The target is FliJ from Xanthomonadales, a helical protein of the flagellar export apparatus. Its site spans two helices and the loop between them, with aromatic and aliphatic side chains flanked by polar and charged ones.

Target sequence: MTPPRSQRLQRVADIAGKRTDEAANALAERMHRLDAAQRQLEELRQFRRDYTLQPGSSAGPGLSVAELLNRQQFIARIDQAIIQQQHDIEQHTRNLAKARTNWIESRSRSAALDTVTRRYRDQERASEERSEQAALDERMQQRKDPWPSP

The starting design is a 74-residue minibinder with two helices: SRRKRRRLDDLIRRGGRAYRLLLQAVDNAAARAIDESDDDDVDDILAEAAEEKREIRGEHERFLGDEIRRVLAQ

Backbone model:
């Protein structure tokens, strides 16, 4: 016996709902990754501000030449990391946009399947109610022969 | 002494966070290089990343050692 169309569509709708949940989880992951990358960039920038090297102060009071070179080497690494992190954030932003689009499309498909499934279920219920009323009308007609009872 | 200890703790903590972020940047660059490469290149990419991390470790240790000495001299 073939299941009603609404029941067959409900199985498809359930799969679409699970895919929407998966897309939502993927979107949340991308949001967390972007947020983490932005926090890491700010940490690098804060460290960089604490150790700003100024022109004309290099070998003067407070730092030996060796200490200045050691600081410059480490700070140059920080500056390189800041530049690369800015580029990585641009990639994270693109990946977030893709995940958002996928989630929106999945949600729209799931909602459409839910609507269509409900329409078929309502039609099937109405058809069943018409069949039941016709059977009741036929039974009452049989009982009415020849003098119906109220 | 207490103020000096707090300054040392702050220095070590902030420098440590910055250092770990530098190591993470090397690992991220290696991951990108692996994604863009043939599988045959993976061992070389990882070896280059390990060498760069050793260089950063030395740079961080020298930087941190200098800064600790400055705090203790005050």
């Amino acid at each position: 016996m073939t299941p009603p169309r609404s029941q067959r569509l409900q199985r498809v709708a359930d799969i679409a709902g699970k895919r929407t949940d998966e897309a939502a989880n993927a979107l949340a992951e991308r949001m967390h990754r972007l947020d983490a990358a932005q926090r890491q960039l700010e940490e690098l920038r804060q460290f960089r501000r604490d150790y700003t090297l100024q022109p004309g102060s290099s070998a003067g009071p407070g730092l030996s030449v060796a200490e200045l070179l050691n600081r410059q080497q480490f700070i140059a690494r920080i500056d390189q990391a800041i530049i690369q992190q800015q580029h990585d954030i641009e990639q994270h932003t693109r990946n977030l946009a893709k995940a958002r689009t996928n989630w929106i499309e999945s949600r729209s498909r799931s909602a459409a399947l839910d609507t269509v499934t409900r329409r078929y279920r309502d039609q099937e219920r109405a058809s069943e109610e018409r069949s039941e009323q016709a059977a009741l009308d036929e039974r009452m007609q049989q009982r009415k022969d020849p003098w119906p009872s109220p | 002494s207490r103020r000096k200890r707090r300054r040392l703790d702050d220095l070590i903590r902030r420098g440590g966070r910055a250092y770990r972020l530098l190591l993470q940047a090397v690992d991220n660059a290696a991951a990108r290089a692996i994604d863009e490469s043939d599988d045959d290149d993976v061992d070389d990419i990882l070896a280059e990343a390990a060498e760069e991390k050793r260089e950063i470790r030395g740079e961080h240790e020298r930087f941190l050692g200098d800064e600790i000495r400055r705090v203790l001299a005050q």

Every binding effect described here, like every structure, is predicted by computation rather than measured. Each mutant is made from and compared with the template, the best design so far.

## Mutant 1

With L22K, E52A and H60P, computed binding goes down sharply, and the binder cannot be placed reliably. In the template, Leu22 of helix 1 lies against target Phe74, Arg77 and Ile78, while in helix 2 Glu52 pairs with Arg77 and His60 meets Phe74. Lysine probably suits that patch poorly, and proline may disrupt the helix.

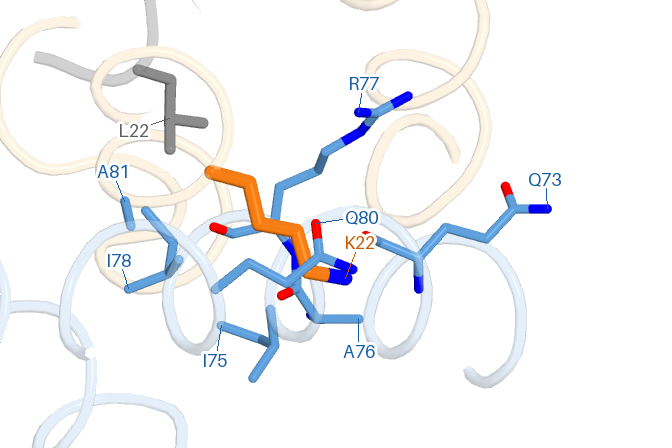
L22K overlaid on the template pose near target Arg77 and Ile78, with the old side chain gray, the new one orange and target residues blue. In every panel, a dashed line is a polar contact in that particular model; the text goes by what most predictions agree on, which may be fewer bonds.

## Mutant 2

R14M, E59K and F63L send computed binding far down, leaving no dependable complex. Template Arg14 and Glu59 form salt bridges with target Asp50 and Arg77, and Phe63 nestles among target Phe47, Tyr51, Arg71 and Phe74. Lost charge pairing and reduced aromatic packing may both contribute.

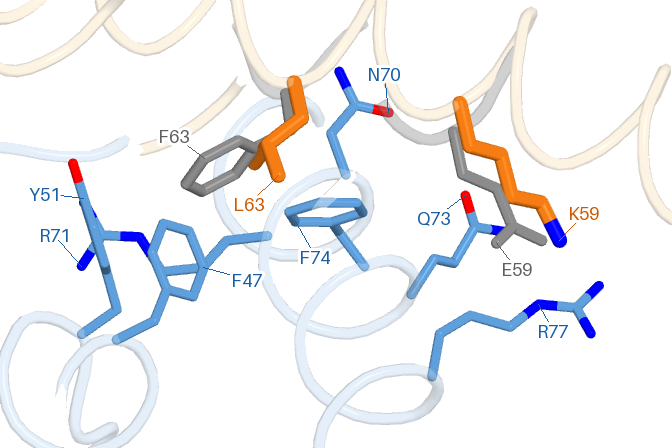
F63L and E59K overlaid on the template pose near target Tyr51, Phe74 and Arg77.

## Mutant 3

Computed binding goes up with R14K, E51R and H60T. Binder Lys14 keeps the bridge to target Asp50 and adds packing against Phe47, a possible source of the gain. Binder Thr60 still meets target Phe74, and position 51 has no lasting contact before or after. This mutant becomes the template.

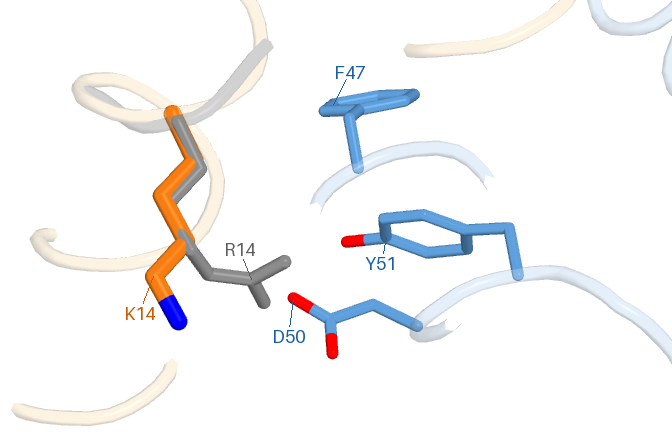
R14K beside target Phe47, Asp50 and Tyr51.

## Mutant 4

R5Q, L11I and G16L, all in helix 1, leave computed binding essentially unchanged. Template Leu11 only grazes target Tyr51, and none of the new residues engages the target steadily, which may explain the tolerance. The mutations are not kept.

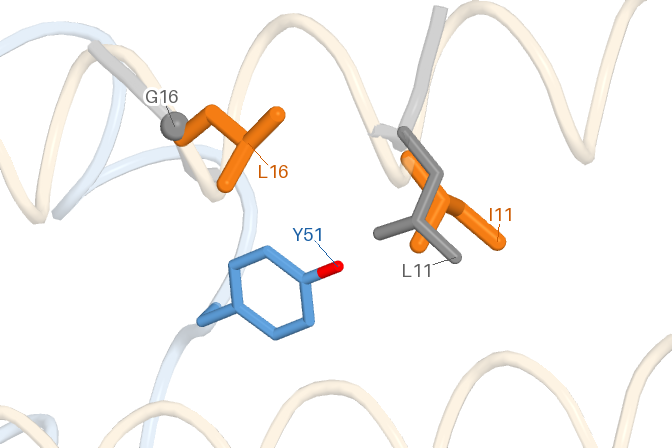
L11I and G16L with target Tyr51.

## Mutant 5

For L21K, R62F and F63M, computed binding goes down steeply, with no trustworthy pose. Template Leu21 rests on target Gln40, Glu43 and Leu44, and Arg62 on target Asn70. Placing a charge at 21 while removing the ring at 63 plausibly weakens packing on both binder helices.

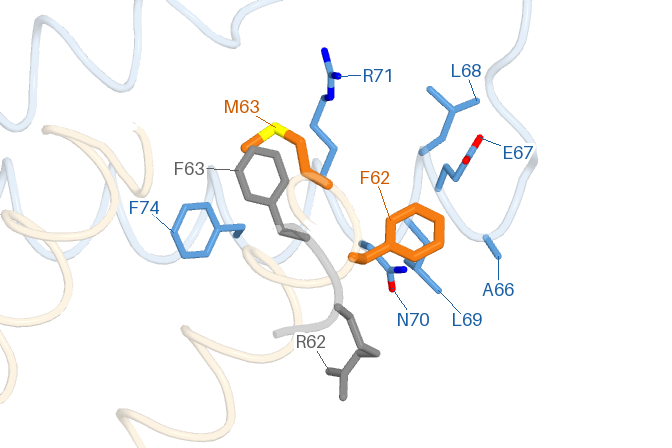
F63M and R62F overlaid on the template pose near target Asn70, Arg71 and Phe74.

## Mutant 6

L21Y, R62F and F63I take computed binding far down, and placement is uncertain. Tyrosine may be too bulky for the space binder Leu21 fills beside target Leu44, and branched isoleucine may fit the target's aromatic cluster poorly.

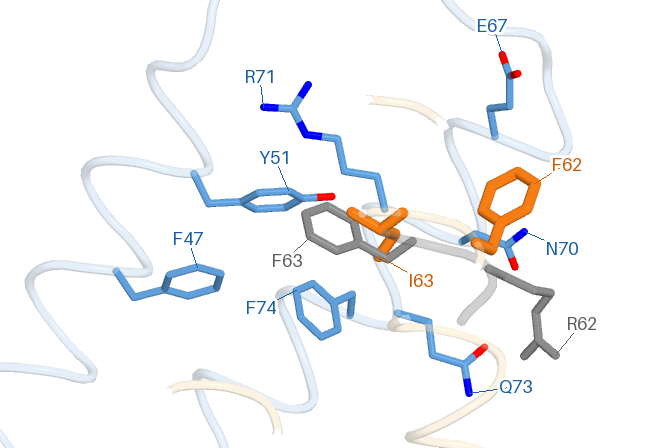
F63I and R62F with target Tyr51, Asn70 and Phe74.

## Mutant 7

Computed binding goes down markedly with R17Y, A25L and E59Y. Both tyrosines contact the target, but the salt bridges from binder Arg17 to target Glu43 and from binder Glu59 to target Arg77 disappear. Binder Leu25 merely brushes target Ala81, where alanine packs well. Lost charge pairs may be responsible, although new ones form elsewhere.

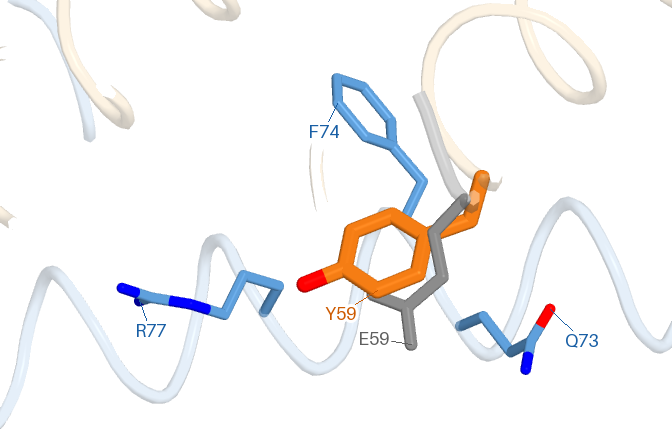
E59Y beside target Gln73, Phe74 and Arg77.

## Mutant 8

With A18E, R32H and E67D, computed binding goes far down and no reliable pose emerges. Template Ala18 sits against target Phe47, probably a poor neighbor for a carboxylate. Shortening binder residues 32 and 67 may also break their salt bridges to target Asp88 and Arg71.

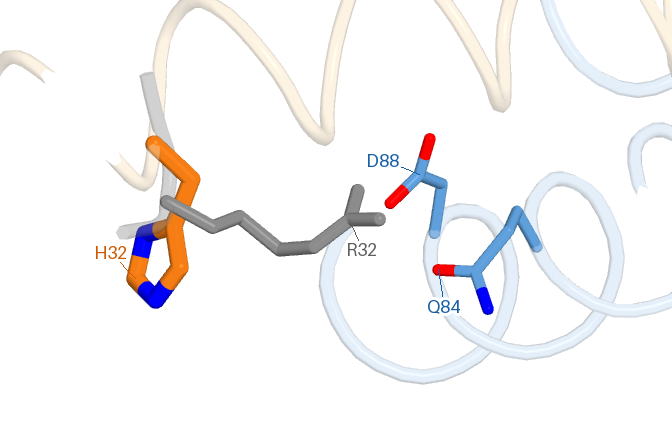
R32H overlaid on the template pose near target Gln84 and Asp88.

## Mutant 9

L11I, L22Y and E59Y bring computed binding down. Binder Tyr22 touches target Arg77 and Ala81 but gives up leucine's contacts with Phe74 and Ile78. Binder Tyr59 reaches target Asn70, Gln73 and Phe74 without bridging to Arg77. The new contacts apparently fail to make up for the old.

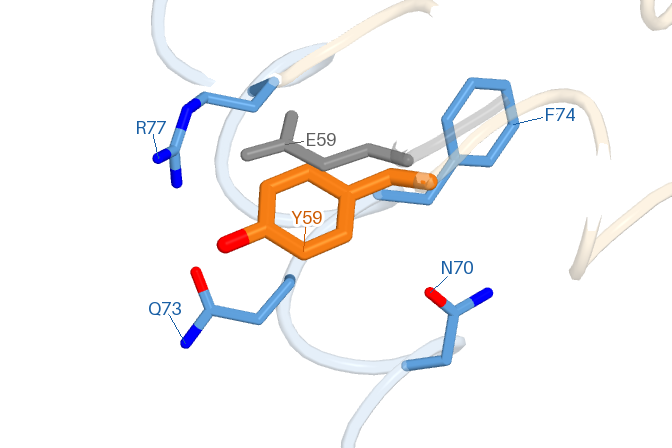
E59Y among target Asn70, Gln73, Phe74 and Arg77.

## Mutant 10

Computed binding goes down sharply for K14R, R62Q and F63L, with no credible arrangement of the complex. Arginine at binder position 14 is tolerated in the starting design, so suspicion falls on helix 2, where Arg62 contacts target Asn70 and Phe63 fills the aromatic cluster.

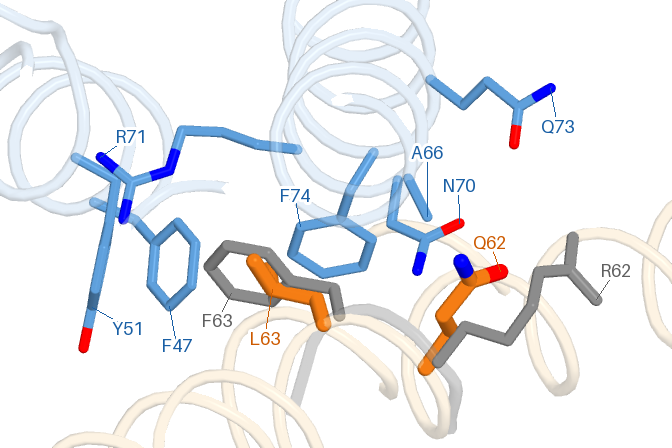
F63L and R62Q overlaid on the template pose near target Tyr51, Asn70 and Phe74.

## Mutant 11

K14L, A18R and L21S drive computed binding far down, leaving the binder's position unresolved. Arginine may crowd target Phe47 where alanine fits, and serine offers little of leucine's nonpolar surface to target Leu44. Binder Leu14 cannot form the bridge to target Asp50.

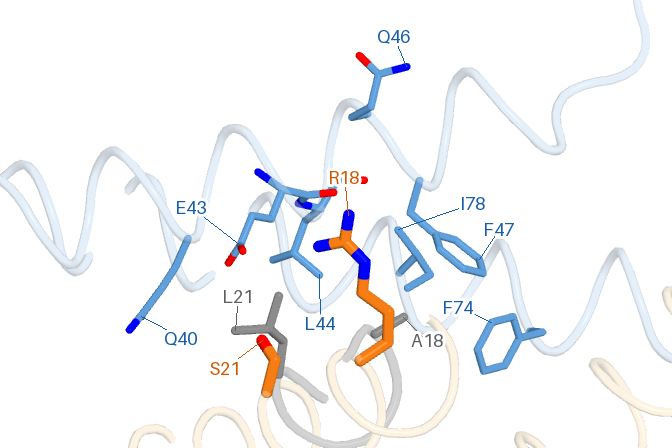
A18R and L21S overlaid on the template pose near target Glu43, Leu44 and Phe47.

## Mutant 12

With G15Y, E59V and F63L, computed binding goes down heavily. Binder Leu63 loses target Phe47 and Tyr51, and Val59 loses the bridge to target Arg77. Binder Tyr15 reaches target Phe47, Tyr51 and Phe74, far more than glycine does, but this seemingly cannot compensate.

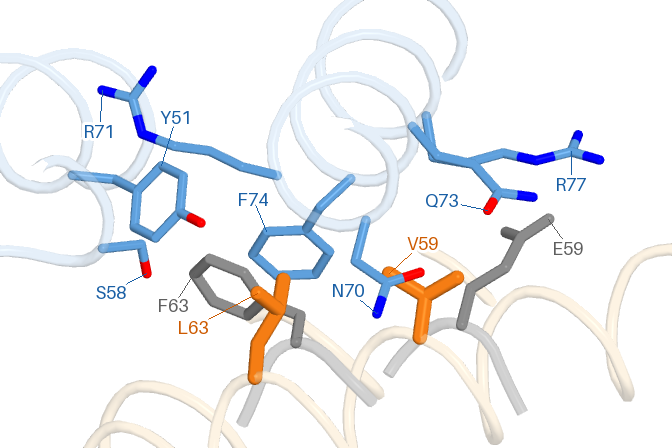
F63L and E59V with target Tyr51, Arg71, Phe74 and Arg77.

## Mutant 13

Computed binding goes down with L11I, K14P and L21T. Binder Pro14 loses target Phe47 and Asp50 and may distort helix 1, while Thr21 retains only target Leu44. The binder shifts, separating its Glu59 from target Arg77.

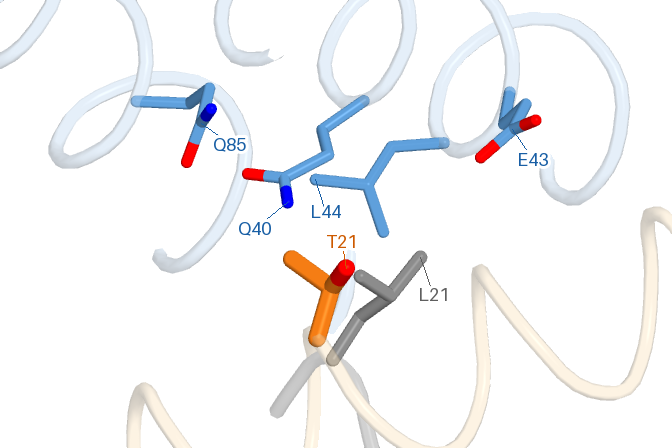
L21T near target Gln40, Glu43 and Leu44.

## Mutant 14

K14Y, E55I and R62N move computed binding down. Binder Tyr14 adds packing but trades the salt bridge with target Asp50 for a hydrogen bond. Binder Ile55 only skims target Arg77, and Asn62 still meets target Asn70. Lost charge pairing is a possible cause, though binder Glu52 regains its bridge to Arg77.

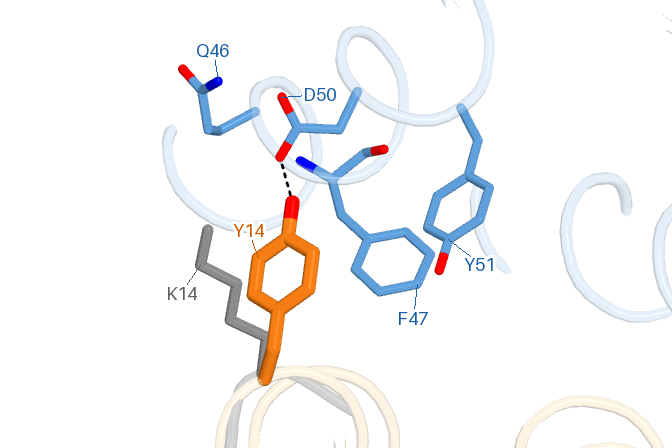
K14Y beside target Phe47, Asp50 and Tyr51.

## Mutant 15

With A25T, E36A and D38G, computed binding goes up. Binder Thr25 keeps alanine's contact with target Ala81, while positions 36 in helix 1 and 38 in the loop make no steady contact. Binder Arg17 and Leu21 gain target Phe47, and Ala29 gains target Gln84, although Lys14 loses its packing and bridge. Helix 1 may be seated better, but no single mutation can be credited. This mutant becomes the template.

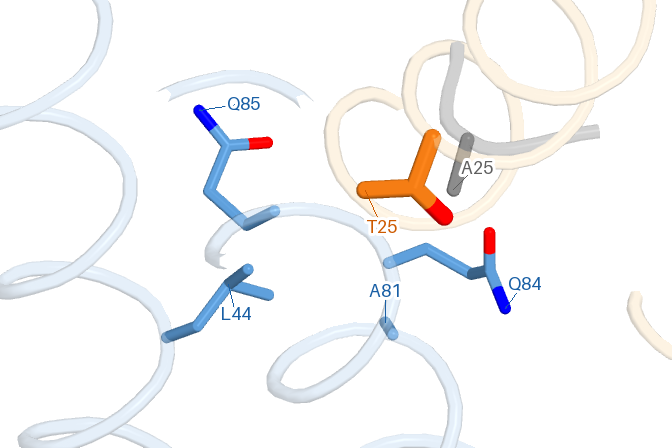
A25T near target Leu44, Ala81, Gln84 and Gln85.

## Mutant 16

Q24H, T25M and F63M bring computed binding down. Binder His24 loses glutamine's hydrogen bond to target Gln40, and Met63 loses target Arg71. Binder Met25 extends to target Gln84 and Gln85, but its bulk may disturb its neighbors, since binder Asn28 no longer hydrogen-bonds to target Asp88.

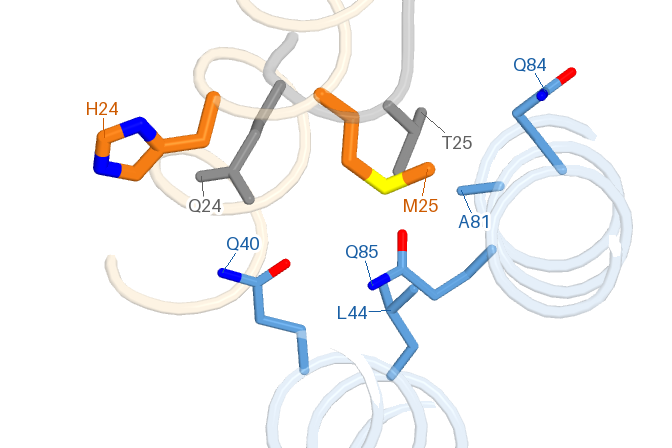
T25M and Q24H with target Gln40, Ala81, Gln84 and Gln85.

## Mutant 17

Computed binding goes down for K14R, G15A and T25V. Binder Arg14 restores the bridge to target Asp50, Val25 adds target Gln84, and Ala15 makes only glancing contact. However, binder Arg17 and Leu21 leave target Phe47, and Asn28 loses its hydrogen bond to target Asp88, losses that may outweigh the gains.

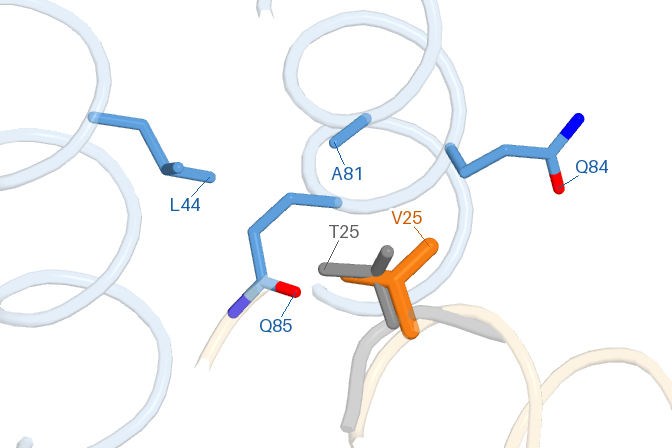
T25V near target Ala81, Gln84 and Gln85.

## Mutant 18

R17Q, R62K and F63L send computed binding steeply down, with no dependable pose. Glutamine cannot reproduce the salt bridge from binder Arg17 to target Glu43, and leucine probably covers target Tyr51, Arg71 and Phe74 less well than phenylalanine.

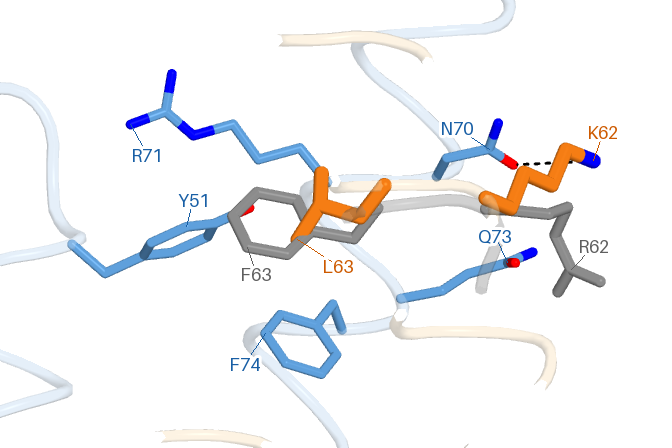
F63L and R62K with target Tyr51, Asn70, Arg71 and Phe74.

## Mutant 19

With N28T, I56G and F63K, computed binding goes far down and the complex is poorly defined. Template Asn28 hydrogen-bonds to target Asp88, and Ile56 lies along target Arg77. Glycine removes that side chain and may loosen helix 2, while lysine would put a charge near target Arg71.

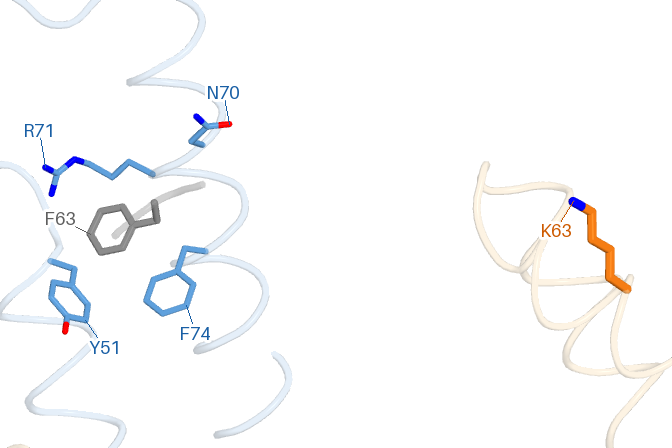
F63K overlaid on the template pose near target Tyr51, Arg71 and Phe74.

## What the predictions favor

The best design is mutant 15, which carries R14K, A25T, E36A, D38G, E51R and H60T. Its computed binding is far above that of the starting design.

Final sequence: SRRKRRRLDDLIRKGGRAYRLLLQTVDNAAARAIDASGDDDVDDILAEAAREKREIRGETERFLGDEIRRVLAQ

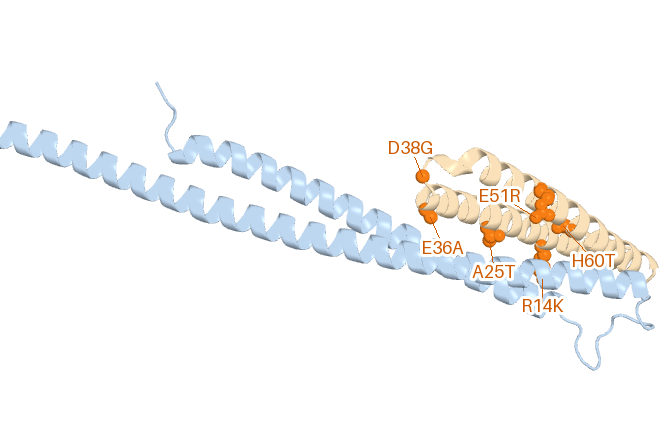
The final complex, with the target pale blue, the binder pale orange and side chains that differ from the start as orange spheres.

The predictions favor a nonpolar center on the binder: phenylalanine at 63 against target Tyr51, Arg71 and Phe74, leucine at 21 against Leu44 and Phe47, leucine at 22 against Phe74 and Ile78, and a small alanine at 18 against Phe47. Opposite target Ala81, the best design has threonine at 25; mutants with valine, leucine or methionine there fall below their templates.

Around this center they favor complementary polar groups. Binder Glu55 and Glu59 pair with target Arg77, binder Arg17 with target Glu43, binder Glu67 with target Arg71, and binder Asn28 and Arg32 with target Asp88. The bridge to target Asp50 appears dispensable.

Because mutations come in threes, each preference is an inference. On that basis, the predictions argue against replacing binder Phe63, even with another hydrophobic residue, placing charges at 18, 21 or 22, removing the acid at 59, or putting proline in either helix.